Designing a Minibinder Against Proline Dehydrogenase

An arginine, with its long arm and flat, positively charged tip, can form a salt bridge, donate hydrogen bonds or offer a surface to lean on. One stands amid several others on the helical site considered here, on a proline dehydrogenase from Streptomycetaceae. What should a 63-residue minibinder set against it? All structures here are computed, and every change in binding is a model's prediction, not a measurement.

The target sequence is: MDWGTLVGTGLGALLGIGSTLAVDGARSRRDKEVRDEQLRRQVYGEYLIALSRTRSELRDIAHNIHDSPEDRARQVRDRVRENGAYELRHQLQLCAPTEVLALVDRVHAALRDFRDQVLNGATSQDETYRAKRASYEAAARDLREAMRRDLGVAPGD

The starting binder is: SMTLDEFKERFSDYAEYFSDADIEKFYYDLNGDDDVEFDEETERKINELEALFIQRFLSGLIR

The predicted pose of the binder on its target:
Amino acid sequence: MDWGTLVGTGLGALLGIGSTLAVDGARSRRDKEVRDEQLRRQVYGEYLIALSRTRSELRDIAHNIHDSPEDRARQVRDRVRENGAYELRHQLQLCAPTEVLALVDRVHAALRDFRDQVLNGATSQDETYRAKRASYEAAARDLREAMRRDLGVAPGD
Amino acid sequence: SMTLDEFKERFSDYAEYFSDADIEKFYYDLNGDDDVEFDEETERKINELEALFIQRFLSGLIR
């Protein structure tokens, strides 16, 4: 299976969920609960994607140990877009429960600390970089599990 | 270039929901039979795969 087939199949299924919930219909609270949960899942997915891209950008910048610290700092300022995750944070505030929102706050604090290490010149070879990355990863793991609990998804087997 | 271990680390947040064999298959499908240079197209494919993992993680369709 090539990448195009794998990605196309997965993305097609995701996009179809939202449109099938355009209700003209029918029933009532049960249909609304399903629609609200699926919309919340979509926002969670978009938010987690934004976080993952930010982590990947920071990791890639820190891995370029042969770039000057000034070049890495410029790349952090130019490429790391906390505003994407920040904008989605407002959408979470409209639909997510308090437990999830508290963990979002922790993730953003840890991400800022992680970003600041790379901005200040740390590379993948530095222990301070690894420590802040690990703190971010732990906070992100807690958030992801809280999102699954909110959506009623059982822990994996 | 990216090693298999580096690839597994990049997806470590979701690796418990996919077998090591599946992750290794994705890595080798991405890299093919030749030495692979990391470029913008490879990065785009990796990002798209990660989005798929996230969607399946949140949907409970992980095996």

Each mutant is made from the best design so far and compared with it. Swaps always refer to the binder.

How would you characterise I62F, at a loop isoleucine that only grazes the target's Arg148? Predicted binding is essentially unaltered, and the swap is set aside. Phenylalanine grazes the same arginine, so its extra bulk seems to find little use.

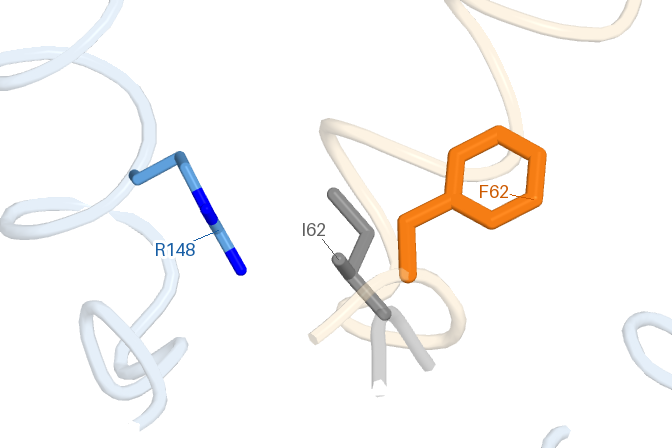
I62F beside the target's Arg148, with the old side chain gray, the new one orange and target residues blue. The close-ups each come from a single predicted structure, whose polar contacts are dashed; the description keeps to bonds found in a majority of the models.

Should we worry about K45R, which replaces a helix 3 lysine resting on the target's Trp3? No, it seems to leave modelled binding alone, and we keep lysine. Arginine finds no lasting partner, which suggests that the Trp3 contact is dispensable.

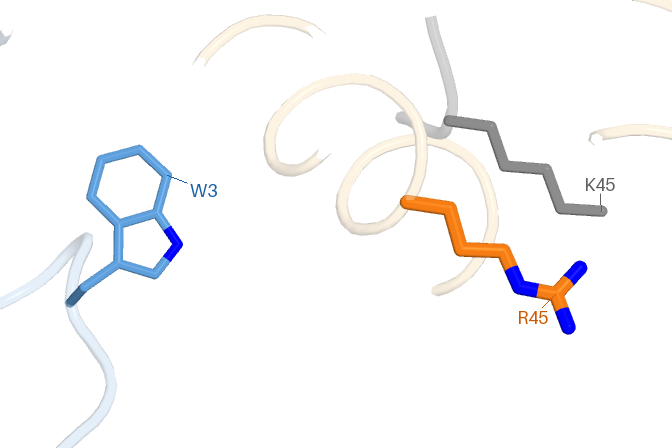
K45R near the target's Trp3.

What does S59F do, where a helix 3 serine just brushes the target's Arg41 and Val153? Predicted binding holds steady, so serine stays. The ring nestles against the target's Tyr44, Met147, Arg148 and Leu151, with a backbone hydrogen bond to Arg41. But the binder's Asp13 and Glu50 lose salt bridges to the target's Arg144 and Arg55, perhaps cancelling the gain.

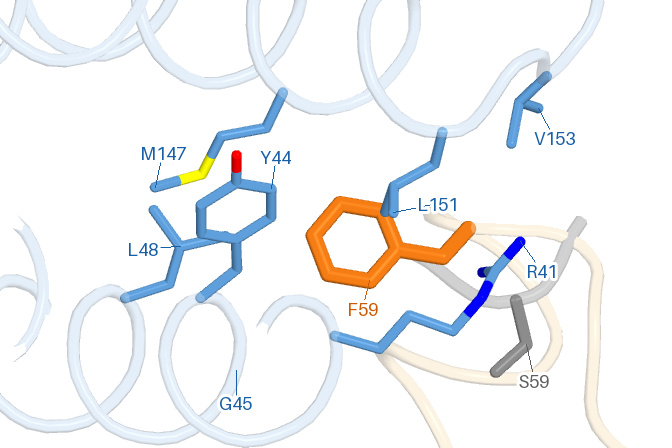
S59F among the target's Arg41, Tyr44, Met147, Leu151 and Val153.

How would you describe K45L, at that same lysine on the target's Trp3? Predicted binding suffers, and the swap is dropped. The model cannot place this mutant reliably, so contacts offer no explanation. Since arginine is tolerated, a long, charged side chain may suit the position better.

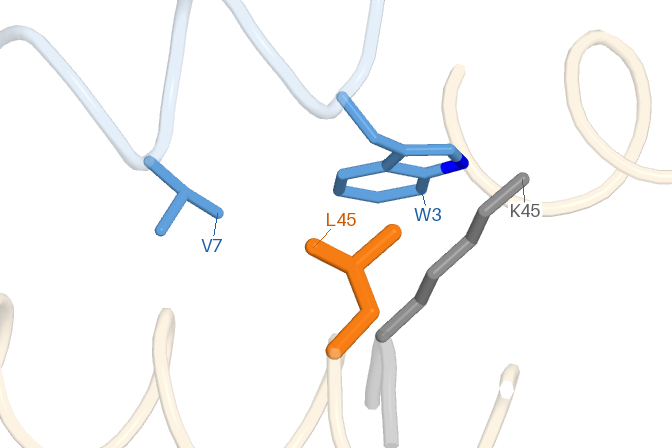
K45L laid onto the earlier design's pose, near the target's Trp3 and Val7.

Is E9D a cause for concern, shortening a helix 1 glutamate that lies against the target's Arg133 in a salt bridge? No, predicted binding hardly moves, and glutamate stays. Aspartate pairs with the target's Arg55 and Arg59 as well as Arg133, but additional salt bridges need not bring an advantage.

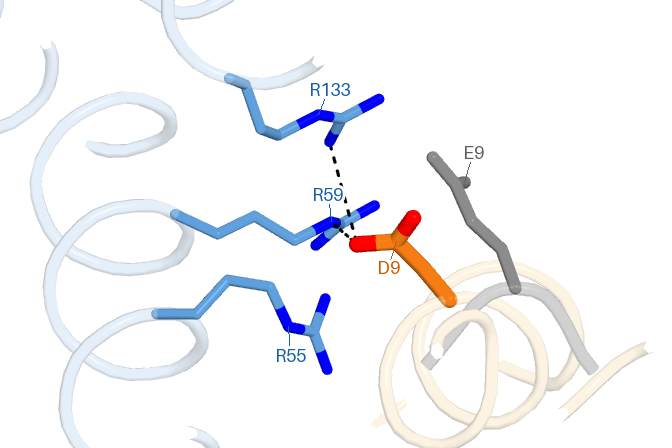
E9D with the target's Arg55, Arg59 and Arg133.

What happens with N47Y, at a helix 3 asparagine with no regular target partner? It strengthens predicted binding and gives a new best design so far. Tyrosine lies against the target's Arg53, and an aromatic face on an arginine plausibly explains the gain. Elsewhere, the binder's Asp13 loses its salt bridge to the target's Arg144.

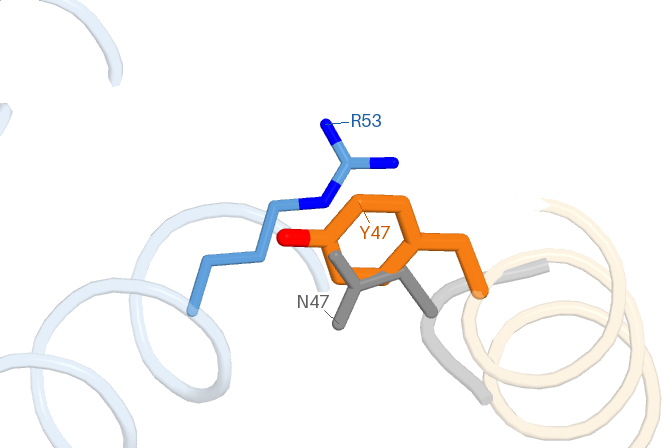
N47Y beside the target's Arg53.

How would you judge E9D with Tyr47 in place, now that the binder's Glu9 contacts the target's Arg55, Arg59 and His63? Predicted binding improves, and the swap is carried forward. Aspartate forms a salt bridge and a backbone hydrogen bond with the target's Arg133. The binder shifts, bringing its Tyr14 to the target's Ser52 and its Phe57 to Glu145. The value of the shorter acid apparently depends on the surrounding design.

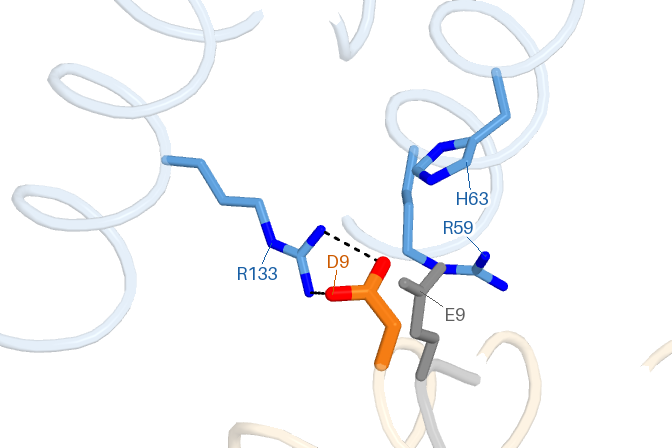
E9D with the target's Arg59, His63 and Arg133.

Should F57Y worry us, adding a hydroxyl to the helix 3 ring that rests on the target's Arg144, Glu145 and Arg148? Yes, binding is predicted to worsen sharply, so phenylalanine stays. Tyrosine keeps the arginines but loses Glu145. The binder moves, and its helix 1 gives up hydrogen bonds to the target's Arg133 and Glu145. The hydroxyl may be hard to accommodate.

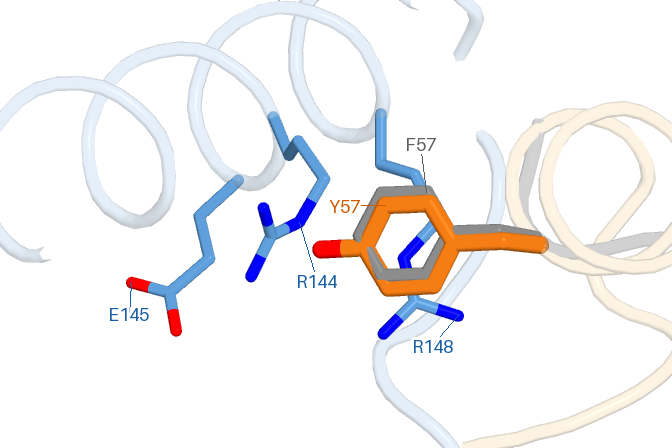
F57Y with the target's Arg144, Glu145 and Arg148.

What does D9W+E50R do, replacing the aspartate paired with the target's Arg133 and a helix 3 glutamate hydrogen-bonded to the target's Ser52? It greatly weakens predicted binding, and neither swap is kept. No dependable binding arrangement emerges. Removing acids and adding positive charge probably suits this arginine-rich surface poorly, though we cannot divide the blame.

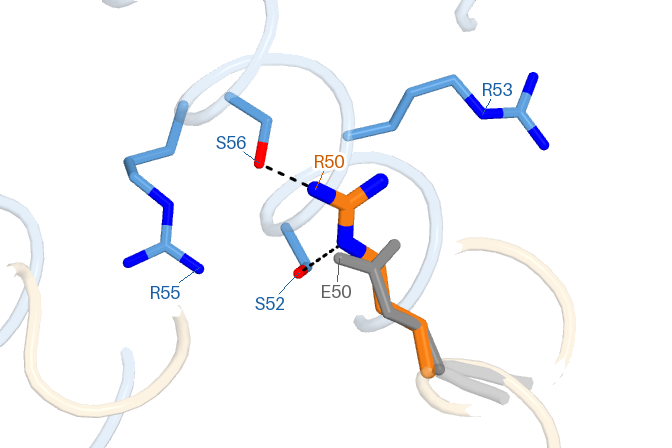
E50R near the target's Ser52, Arg53, Arg55 and Ser56.

How would you characterise D13E+S59N? The binder's Asp13, in helix 1, pairs with the target's Arg55 and makes a backbone hydrogen bond to Arg144, but sits near the like-charged Glu137. The binder's Ser59 still skims Arg41 and Val153. Predicted binding improves greatly, and both swaps join the best design so far. Glu13 forms its salt bridge with Arg144 and escapes Glu137, while Asn59 touches as lightly as serine did. The binder's Leu58 also gains a backbone hydrogen bond to Arg41. Glutamate's longer reach is an appealing explanation, but neither swap is tested alone.

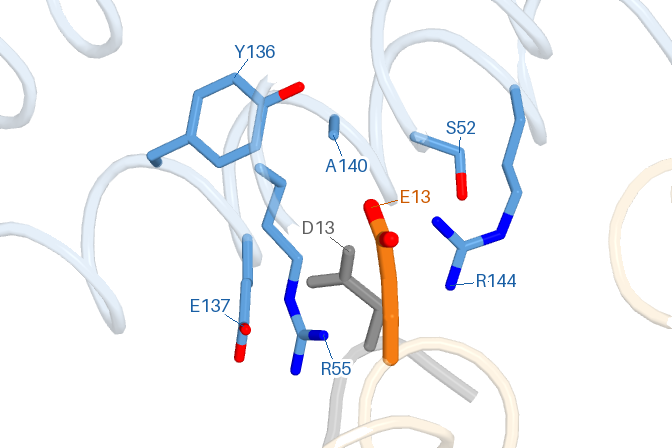
D13E with the target's Arg55, Glu137 and Arg144.

Need we fear F57Y in this new setting, with the ring still on the target's Arg144, Glu145 and Arg148? Yes, predicted binding falls steeply, and the swap is discarded. Tyrosine gains a hydrogen bond to Arg148 but again loses Glu145, and the binder's Tyr17 lets go of Arg144 and Glu145. Both tyrosine mutants disturb helix 1, suggesting that the plain ring fits its neighbours better.

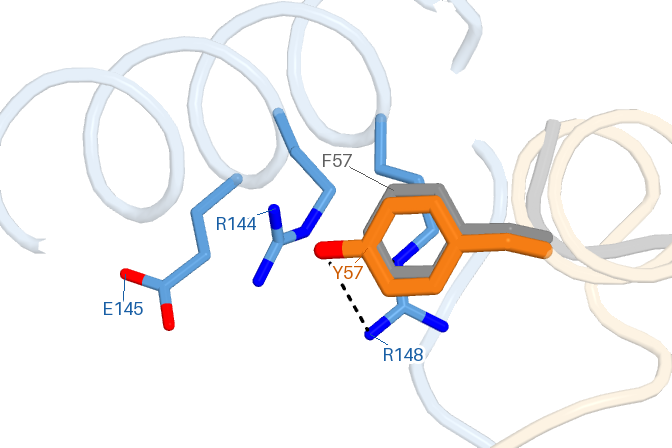
F57Y beside the target's Arg144, Glu145 and Arg148.

What comes of R10L+E48V? The binder's Arg10, in helix 1, lies against the target's Arg59 and pairs with Asp60, while its Glu48, in helix 3, has no steady partner. Predicted binding is much weaker, and both swaps are dropped. Leucine still touches Arg59 but cannot make the salt bridge, and valine stays out of contact. The lost charge pair may matter, although valine, which favours helices less, could also contribute.

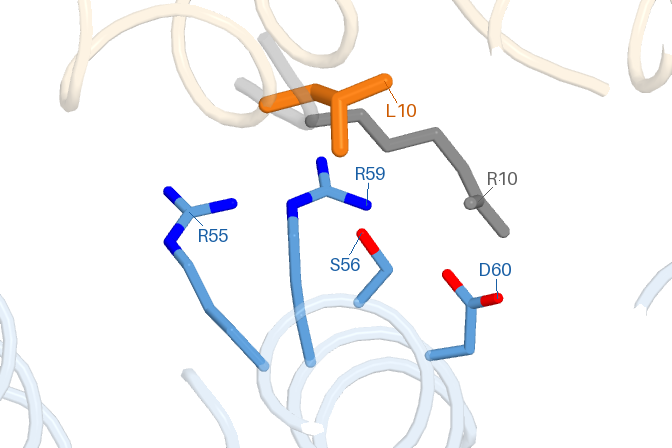
R10L with the target's Arg55, Arg59 and Asp60.

How would you assess D9E+E13D, when the binder's Asp9 now pairs with the target's Arg59 and Arg133, and its Glu13 with Arg144? Predicted binding suffers badly, so neither is kept. Glu9 retains the Arg133 salt bridge but loses the one to Arg59, and Asp13 switches its bridge to Arg55, back near the target's Glu137. Total charge is unchanged, so the placement of the acids seems to count.

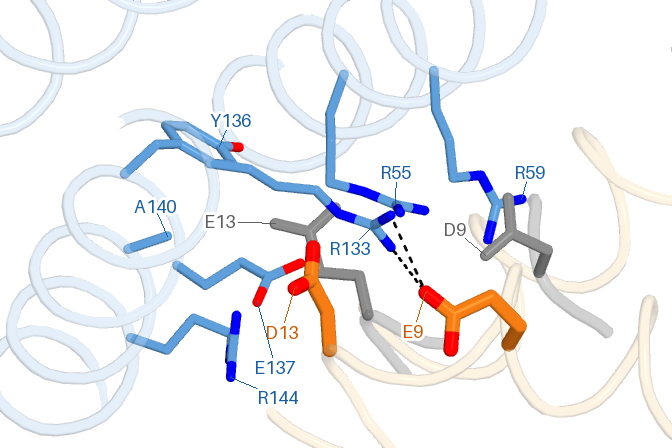
D9E+E13D among the target's Arg55, Arg59, Arg133, Glu137 and Arg144.

Should we be uneasy about E16D, at a helix 1 glutamate that lies along the target's Arg141 in a salt bridge, near Glu145? Yes, binding is expected to worsen, and glutamate stays. Aspartate keeps the bridge but loses the packing, and the binder's Tyr17 no longer leans on the target's Arg144. The extra methylene probably supplies useful contact.

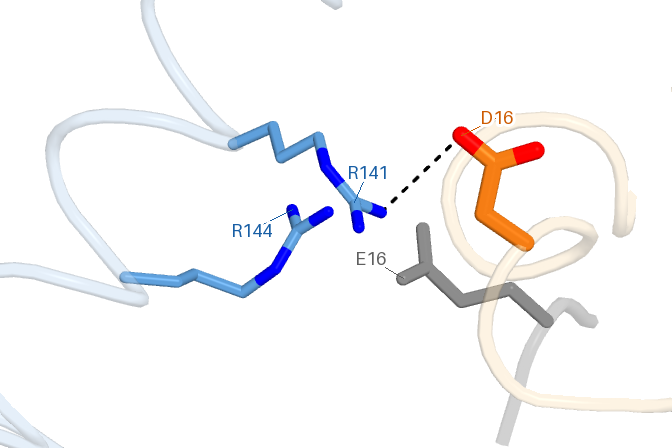
E16D near the target's Arg141 and Arg144.

What does E13R+Y14F do, changing the glutamate paired with the target's Arg144 and a tyrosine that rests on Arg144 and hydrogen-bonds to Ser52? It weakens predicted binding severely, and both swaps are discarded. The model finds no convincing placement. Repulsion between arginines and the missing hydroxyl are both plausible causes.

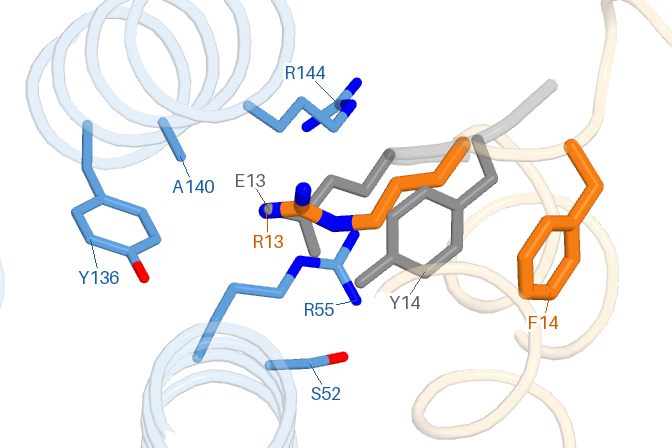
E13R+Y14F laid onto the earlier design's pose, near the target's Ser52, Arg55 and Arg144.

How would you describe Y17L+A51D, where the binder's Tyr17 leans on the target's Arg144 and hydrogen-bonds to it and Glu145, and its Ala51 touches Ile49? Predicted binding suffers greatly, so neither swap stays. Leu17 has no lasting target contact, and Asp51 presses a charge against the nonpolar Ile49. Either could account for the loss.

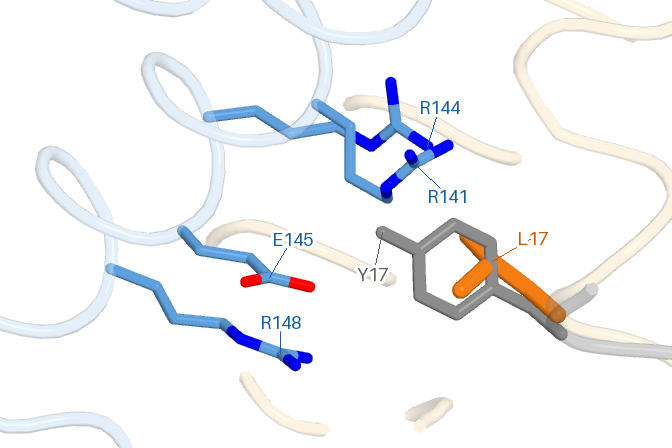
Y17L near the target's Arg141, Arg144, Glu145 and Arg148.

Is F26D anything to worry about, at a helix 2 phenylalanine that initially touched the target's Leu6 but now has no steady contact? Yes, binding is predicted to worsen, and phenylalanine stays. Aspartate finds no partner either, and the contacts do not explain the decline. Perhaps the ring supports the binder's own fold.

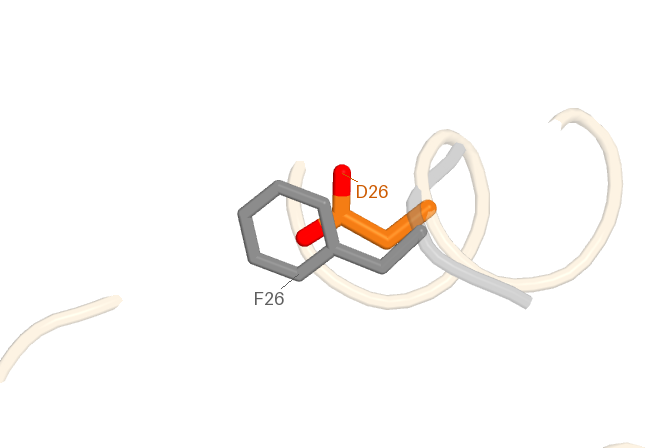
F26D, with no target residue close enough to be drawn.

The overall best design carries E9D+D13E+N47Y+S59N. It is predicted to bind far better than the start, with a confidently modelled interface.

Its sequence is: SMTLDEFKDRFSEYAEYFSDADIEKFYYDLNGDDDVEFDEETERKIYELEALFIQRFLNGLIR

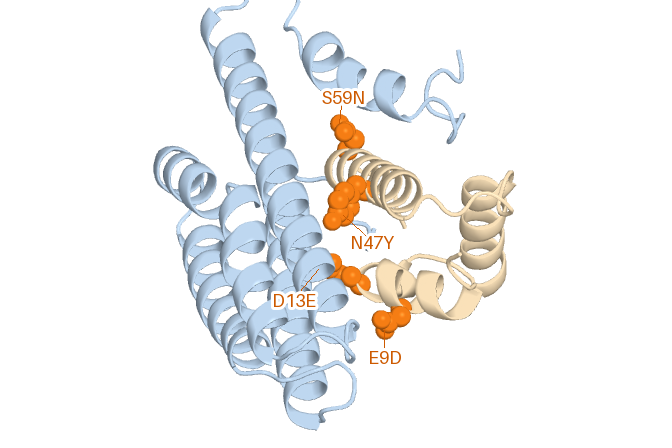
The whole final complex, with the target pale blue, the binder pale orange and side chains that differ from the start as orange spheres.

So what does this target want? Along binder helix 1, the predictions favour acids of particular lengths: Asp9 for the target's Arg59 and Arg133, Glu13 for Arg144, and Glu16 for Arg141. They also favour keeping the binder's Arg10 opposite Asp60, and its Tyr14 and Tyr17 against Arg144 with hydrogen bonds to Ser52 and Glu145, though these were changed only alongside other swaps.

On binder helix 3, the predictions favour aromatic rings against arginines: Tyr47 on the target's Arg53, and Phe57 on Arg144 and Arg148. The binder's Ala51, Ile54 and Leu58 cover the nonpolar patch formed by the target's Tyr44, Leu48, Ile49 and Leu151, although Ile54 and Leu58 are never varied.

Extra bulk at binder positions 59 and 62 brings no predicted gain. The predictions argue against a hydroxyl at 57, leucine at 45, and aspartate at 16 or 26. More tentatively, they discourage a charge at 51, or trading the acids at 13 and 50 for arginines on a surface already crowded with them.